Target, outer dynein arm docking complex subunit 4: MSDPEGETLRSTFPSYMAEGERLYLCGEFSKAAQSFSNALYLQDGDKNCLVARSKCFLKMGDLERSLKDAEASLQSDPAFCKVIA

Starting antibody Fv: VH: DVQLQESGPSLVKPSQTLSLTCSVTGDSITIIFYSWIRKFPGNRLEYMGYVFHDGETDYNPSLKSRISITRDTSKNQYYLDLNSVTTEDTATYYCANLNKPYWGQGTLVTVSA VL: DIVLTQSPATLSVTPGNSVSLSCRASQSIGKALHWYQQKSHESPRLLIKYASQRASGIPSRFRGRGRGTRFRLSINSVETEDFGMYFCQQIYRLPVTFGGGTKLEIK

Computed backbone of the complex, before any changes:
Amino acid sequence: MSDPEGETLRSTFPSYMAEGERLYLCGEFSKAAQSFSNALYLQDGDKNCLVARSKCFLKMGDLERSLKDAEASLQSDPAFCKVIA
Amino acid sequence: DVQLQESGPSLVKPSQTLSLTCSVTGDSITIIFYSWIRKFPGNRLEYMGYVFHDGETDYNPSLKSRISITRDTSKNQYYLDLNSVTTEDTATYYCANLNKPYWGQGTLVTVSA
Amino acid sequence: DIVLTQSPATLSVTPGNSVSLSCRASQSIGKALHWYQQKSHESPRLLIKYASQRASGIPSRFRGRGRGTRFRLSINSVETEDFGMYFCQQIYRLPVTFGGGTKLEIK
Repeated sequence: MSDPEGETLRSTFPSYMAEGERLYLCGEFSKAAQSFSNALYLQDGDKNCLVARSKCFLKMGDLERSLKDAEASLQSDPAFCKVIA
Repeated sequence: DVQLQESGPSLVKPSQTLSLTCSVTGDSITIIFYSWIRKFPGNRLEYMGYVFHDGETDYNPSLKSRISITRDTSKNQYYLDLNSVTTEDTATYYCANLNKPYWGQGTLVTVSA
Repeated sequence: DIVLTQSPATLSVTPGNSVSLSCRASQSIGKALHWYQQKSHESPRLLIKYASQRASGIPSRFRGRGRGTRFRLSINSVETEDFGMYFCQQIYRLPVTFGGGTKLEIK
């Protein structure tokens, strides 16, 4: 059991999404992808997060990982995707 | 169960703009990458570029000064504009998505005076 | 750009025999390679994704293997409907590139 010196910031899905989006806008695509990966660890298969990470990989030229995330986003929740769009 | 269909002119004069439309029918929500690929006489395939479903684009560096790919989500269509064509742009043009993938039937465009 | 070199350019075969087609990448692409079949006046048909995974509806006589820079497509007991062009495509990095194709024709 870890006992950190206290939380400087809660590690939540929304906080990782927000940080990833901020990093993306700053052009820090590798760091943005990592933040979205942290979000996916908390909510596996989230379509919006997979699409966001797919875009990070595209900006990095990494087509293989981008396509894998895009394909995964189509399998995660079609009804959720329709509601959000 | 998505269908892609190219449409546009089959003949374009040199120096003009080649403009094509890809119409998407079926489960269009499965399309995330909207791309164009062409096949030259002699069977060489060339990836031209894509537009992502949010409107961001990437183009093959060999074409990026001449190419524009756009989309109209309300019509389930996306478009290719290729400026300043020459006879070397004669090819069969395919719309395709990269993430499944699906391909259209292709349309032959001849560039000739 | 990643160059894909397909060989042979033309492969003549009697139906019932087996063939193997080669695709070589100019740098390692892991398993990020697709194989397509294309017949005259048709769209490309996906056969194999990610070097070895048969696409939905593709007969088991089609098998892909390889990784890194060397890839092969095998067709066991070629059928008459298999004649046509075969292309490899890399999806490792942008821009997407294709091999020059192998024409499979009746002997």

Binder residues are marked HC (heavy chain) or LC (light chain) and numbered sequentially along each chain; unmarked residues are the target's. Every structure and binding change here comes from computation, not experiment.

The site is mostly helical. It offers the nonpolar V51, L58, L63, L67, A70 and L74, the charged K55, K59 and E64, and a loop at G61 and D62. At the start, HC loops cover much of the nonpolar surface and pair acids with the lysines, while the third LC loop hydrogen-bonds to the target's backbone. Each trial is compared with the baseline, the best design so far.

## Trial 1

Briefly, what does LC Y50T+L94F do to binding? Next to nothing, by prediction, so the baseline stays. LC T50 gives up the tyrosine's contact with K68. LC F94 loses the backbone hydrogen bond to G61 and only grazes L63. A new salt bridge from LC K49 to E71 replaces the one from HC K100, and may offset some of the loss.

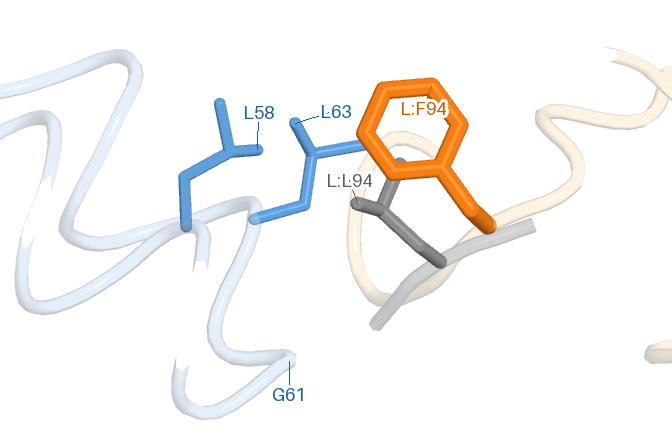
LC L94F beside target L58, G61 and L63, with the old side chain gray, the new one orange and the target blue. Only one of the repeated predictions is pictured each time, with dashes for its possible hydrogen bonds; the text counts only contacts that most of the models share.

## Trial 2

Could you say whether HC I32S+LC L94Y is favourable? No, it is predicted to be unfavourable. The small, polar HC S32 lets go of A70 and L74. LC Y94 keeps the G61 hydrogen bond but rests on L58 and G61 instead of L63. Either loss of nonpolar contact could be responsible.

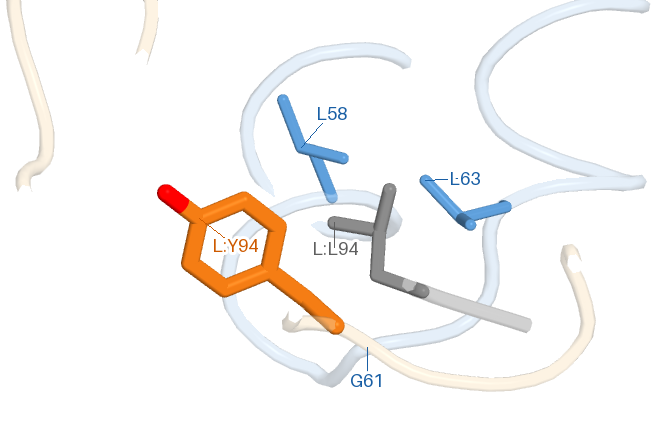
LC L94Y with target L58, G61 and L63.

## Trial 3

Is HC I32F+D54P harmful or helpful? Harmful, in the model. HC F32 reaches L74 but not A70. HC P54 has no charge to pair with K55, and the bridge from HC E56 to that lysine also goes. Leaving K55 without its acids is a plausible cost, though the phenylalanine may contribute.

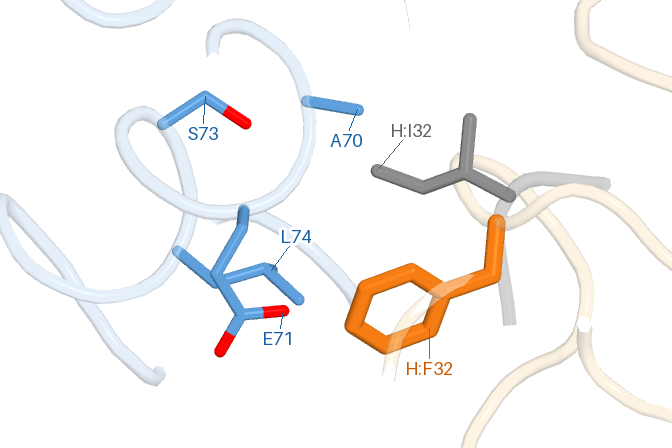
HC I32F with target A70, E71, S73 and L74.

## Trial 4

What about HC E56D+LC Y92S? Predicted binding improves, and both mutations enter the baseline. The shorter HC D56 loses a hydrogen bond to Y24 but still bridges K55 and K59. LC S92 keeps the hydrogen bonds to L63 and E64, which use the backbone and need no ring. LC L94 adds packing against G61. Smaller side chains may let the loops seat better.

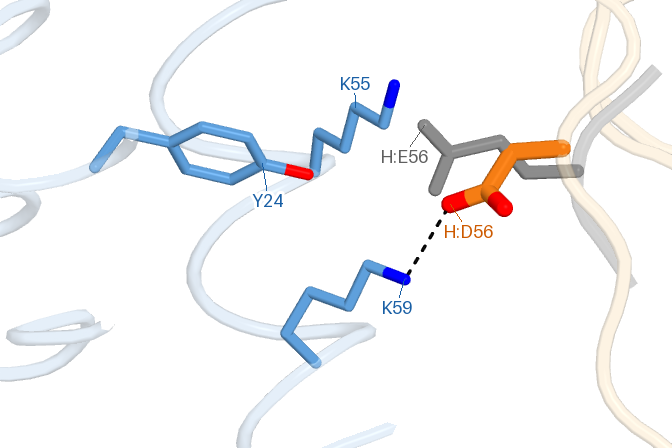
HC E56D with target Y24, K55 and K59.

## Trial 5

Would you call HC I29S+L98K a favourable change? The prediction says no: it is worse. Before and after, these positions only brush the target, chiefly at L74 and L67 respectively. Yet the salt bridges from HC D56 to K59 and HC K100 to E71 disappear. Perhaps the nonpolar originals support the binder's loops.

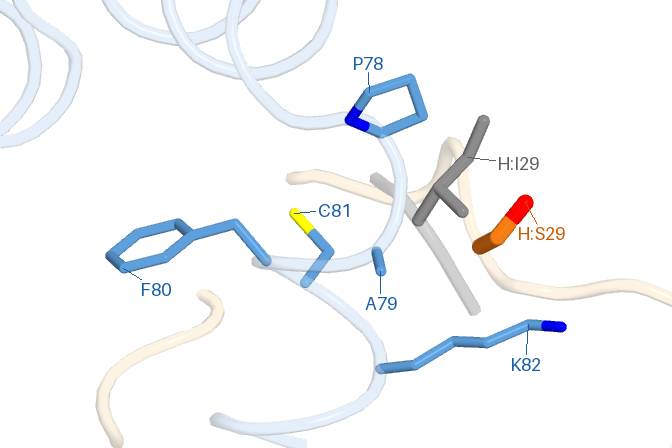
HC I29S with target P78, A79, F80, C81 and K82.

## Trial 6

Does HC I29V+LC L94A help or harm the complex? It is computed to harm it. HC V29 skims L74 much as isoleucine does. LC A94 retains the G61 hydrogen bond but is too short for L63, which LC V96 now contacts. The HC K100 bridge to E71 is also lost, so the cause remains open.

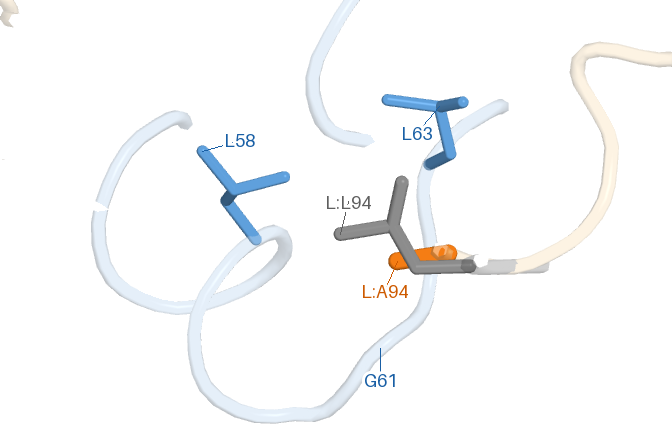
LC L94A with target L58, G61 and L63.

## Trial 7

How does HC F52L+H53Y affect binding? Favourably, the model says, and this becomes the baseline. HC L52 keeps L58 but leaves K55, while HC Y53 takes over the histidine's contact with V51. HC I31 gains V51 and A70 as HC I32 releases A70. The benefit may lie in this repacking, and neither mutation can claim it alone.

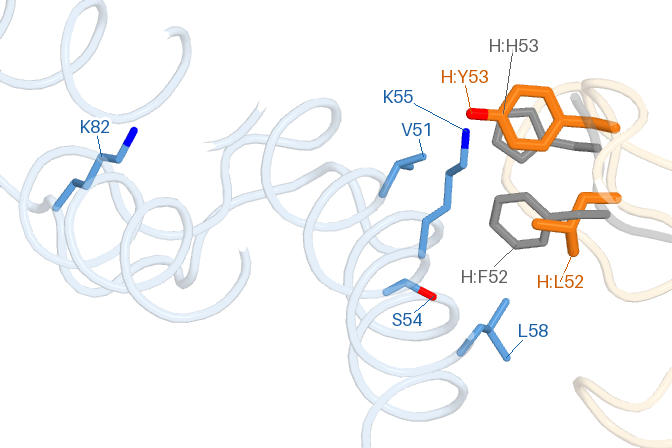
HC F52L+H53Y with target V51, S54, K55, L58 and K82.

## Trial 8

Can you tell whether HC Y50L+LC V96I is favourable? It is predicted to be neutral, and is not kept. HC L50 covers L58 as the tyrosine does, and the larger LC I96 firms up a faint contact with L63. LC L94 gains L58, but HC I31 loses A70, so the changes may cancel.

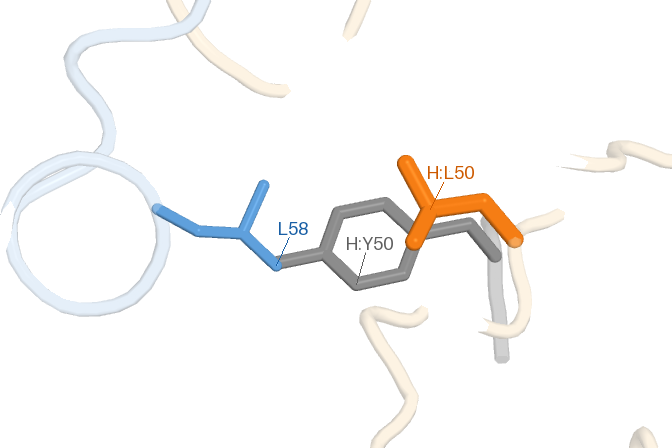
HC Y50L with target L58.

## Trial 9

Is HC F33L+Y53L a help or a hindrance? A predicted help, and both mutations are carried forward. HC L33 holds L58 but drops L67, HC L53 leaves V51 without finding another steady partner, and HC L52 picks up K55. Contacts alone do not explain the gain, though shedding bulky rings might ease the fit against the helices.

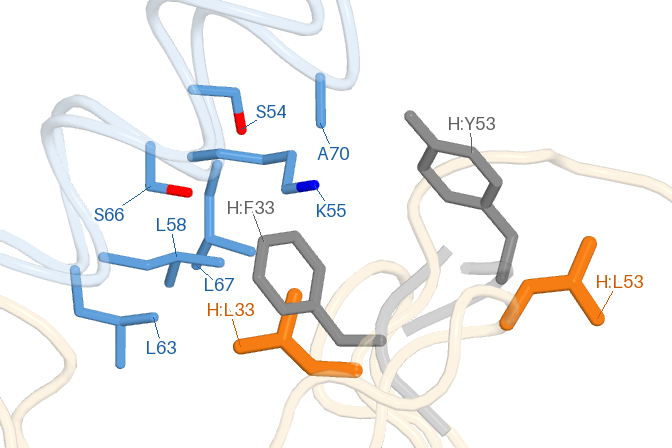
HC F33L+Y53L with target S54, K55, L58, L63, S66, L67 and A70.

## Trial 10

And the effect of HC Y50L+LC L94K? Predicted binding is far worse. The model cannot place the binder reliably, so there are no new contacts to read. The original residues lie against L58, G61 and L63. Since HC Y50L is tolerated in trial 8, suspicion falls on putting a lysine's charge beside the target's leucines, although the backgrounds differ.

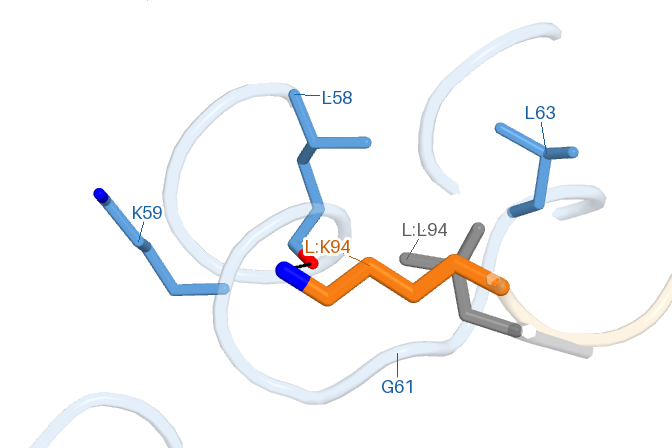
LC L94K with target L58, K59, G61 and L63.

## Trial 11

Might LC Y50M+L94N be favourable? No, the prediction is strongly unfavourable. LC position 50 trades a glancing contact with L67 for packing on E64. LC N94 keeps the backbone bond to G61 but loses the packing on G61 and L63, as might be expected of a polar amide. The binder shifts, and HC I31 comes off V51 and A70.

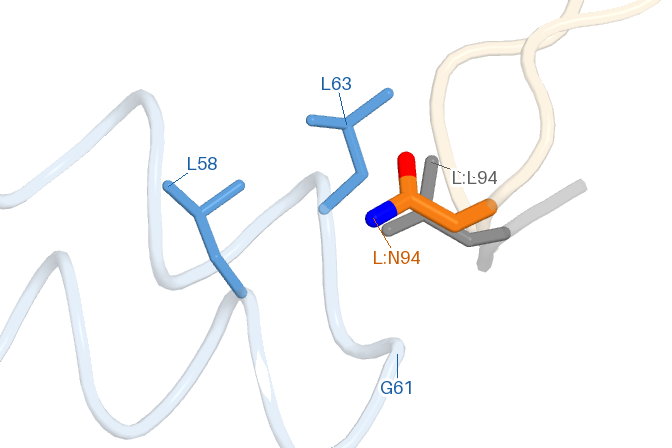
LC L94N with target L58, G61 and L63.

## Trial 12

Harmful or helpful: HC I29V+LC R93H? Harmful, as modelled. HC V29 moves from L74 to C81. LC H93 loses the arginine's hydrogen bond to the M60 backbone and makes only faint contact with G61, D62 and L63. Histidine probably lacks the reach, but the valine also features in the decline in trial 6.

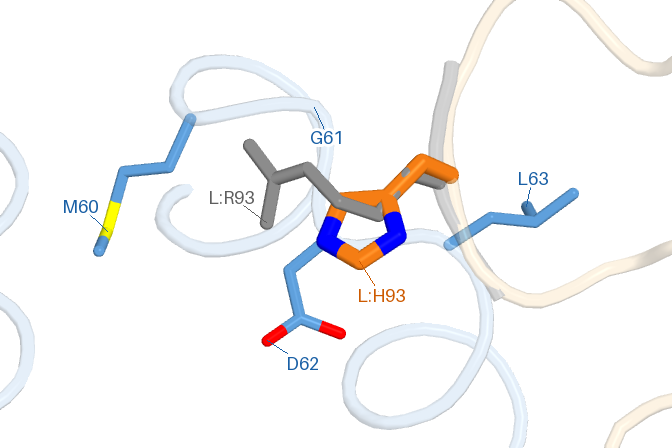
LC R93H with target M60, G61, D62 and L63.

## Trial 13

What does HC D56Y+LC I91T do for binding? It greatly impairs it, by prediction. The binder adopts a different pose, with HC Y56 against S11 rather than paired with K59. LC T91 loses both the packing on L63 and L67 and the backbone bond to E64. Removing a charged anchor and a nonpolar one together may be too much.

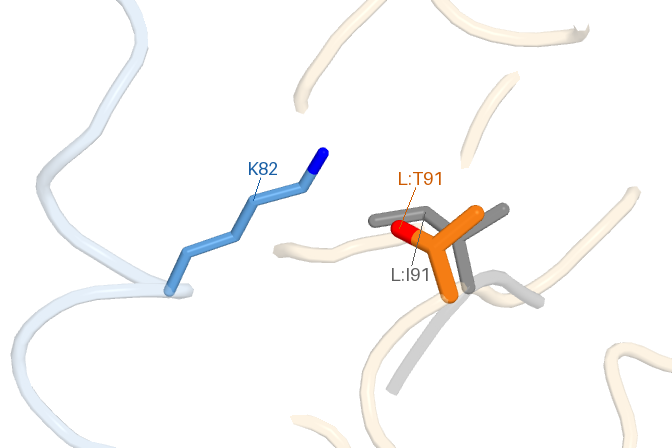
LC I91T with target K82, the old binder laid onto the new pose.

## Trial 14

Would you judge HC L33F+LC S92Y favourable? It is computed to be unfavourable. Both starting rings return and add contacts, HC F33 with L67 and LC Y92 with E64. But the binder shifts, pulling HC I29 off L74 and HC I31 off V51 and A70. Local bulk seems to cost packing elsewhere.

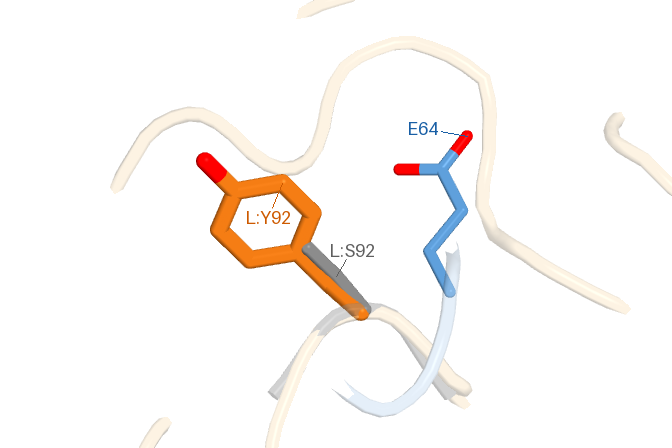
LC S92Y with target E64.

## Trial 15

Does HC Y50M+LC I91V help or hurt? It hurts badly, in the model. HC M50 still covers L58, and LC V91 keeps L63, L67 and the E64 backbone bond, so local contacts do not explain the drop. Farther away, some contacts are gained, but HC I29 and HC I31 lose their hold on L74, V51 and A70, which may matter more.

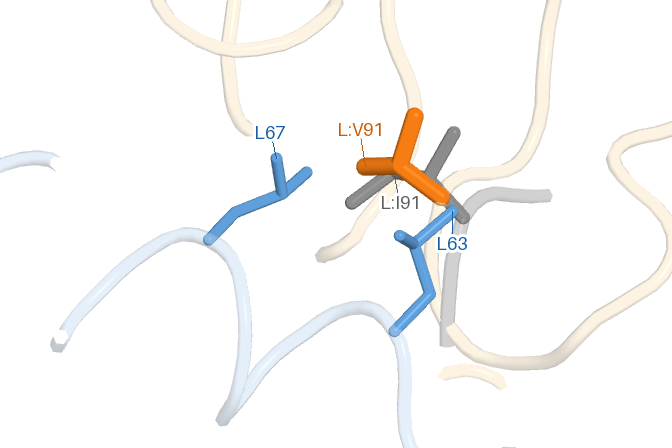
LC I91V with target L63 and L67.

## The best design

The baseline from trial 9 is the overall best. It carries HC F33L+F52L+H53L+E56D and LC Y92S, and is predicted to bind far better than the start, with a confidently modelled interface.

Final sequence: VH: DVQLQESGPSLVKPSQTLSLTCSVTGDSITIILYSWIRKFPGNRLEYMGYVLLDGDTDYNPSLKSRISITRDTSKNQYYLDLNSVTTEDTATYYCANLNKPYWGQGTLVTVSA VL: DIVLTQSPATLSVTPGNSVSLSCRASQSIGKALHWYQQKSHESPRLLIKYASQRASGIPSRFRGRGRGTRFRLSINSVETEDFGMYFCQQISRLPVTFGGGTKLEIK

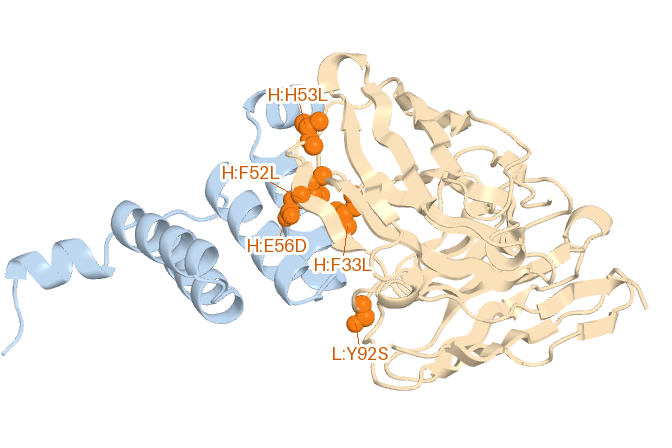
The final complex, with the target pale blue, the binder pale orange and side chains that differ from the start as orange spheres.

So what does this target want? The predictions favor mostly aliphatic cover for its helices: HC L33 and HC L52 join HC Y50 on L58, HC I31 spans V51, K55 and A70, and HC I29 meets L74. They favor acids opposite the lysines, HC D54 for K55 and HC D56 for K59.

Around the target's loop, they favor keeping the backbone hydrogen bonds from LC positions 91, 92 and 94, with LC I91 on L63 and L67, a small LC S92, a long LC R93 reaching the M60 backbone, and a nonpolar LC L94 on G61 and L63.

They disfavor polar or charged residues at LC 94, shrinking LC I91 or HC I29, removing the acids, and restoring the rings at HC 33 and LC 92 together. Because every trial pairs mutations, these preferences for individual positions remain inferences.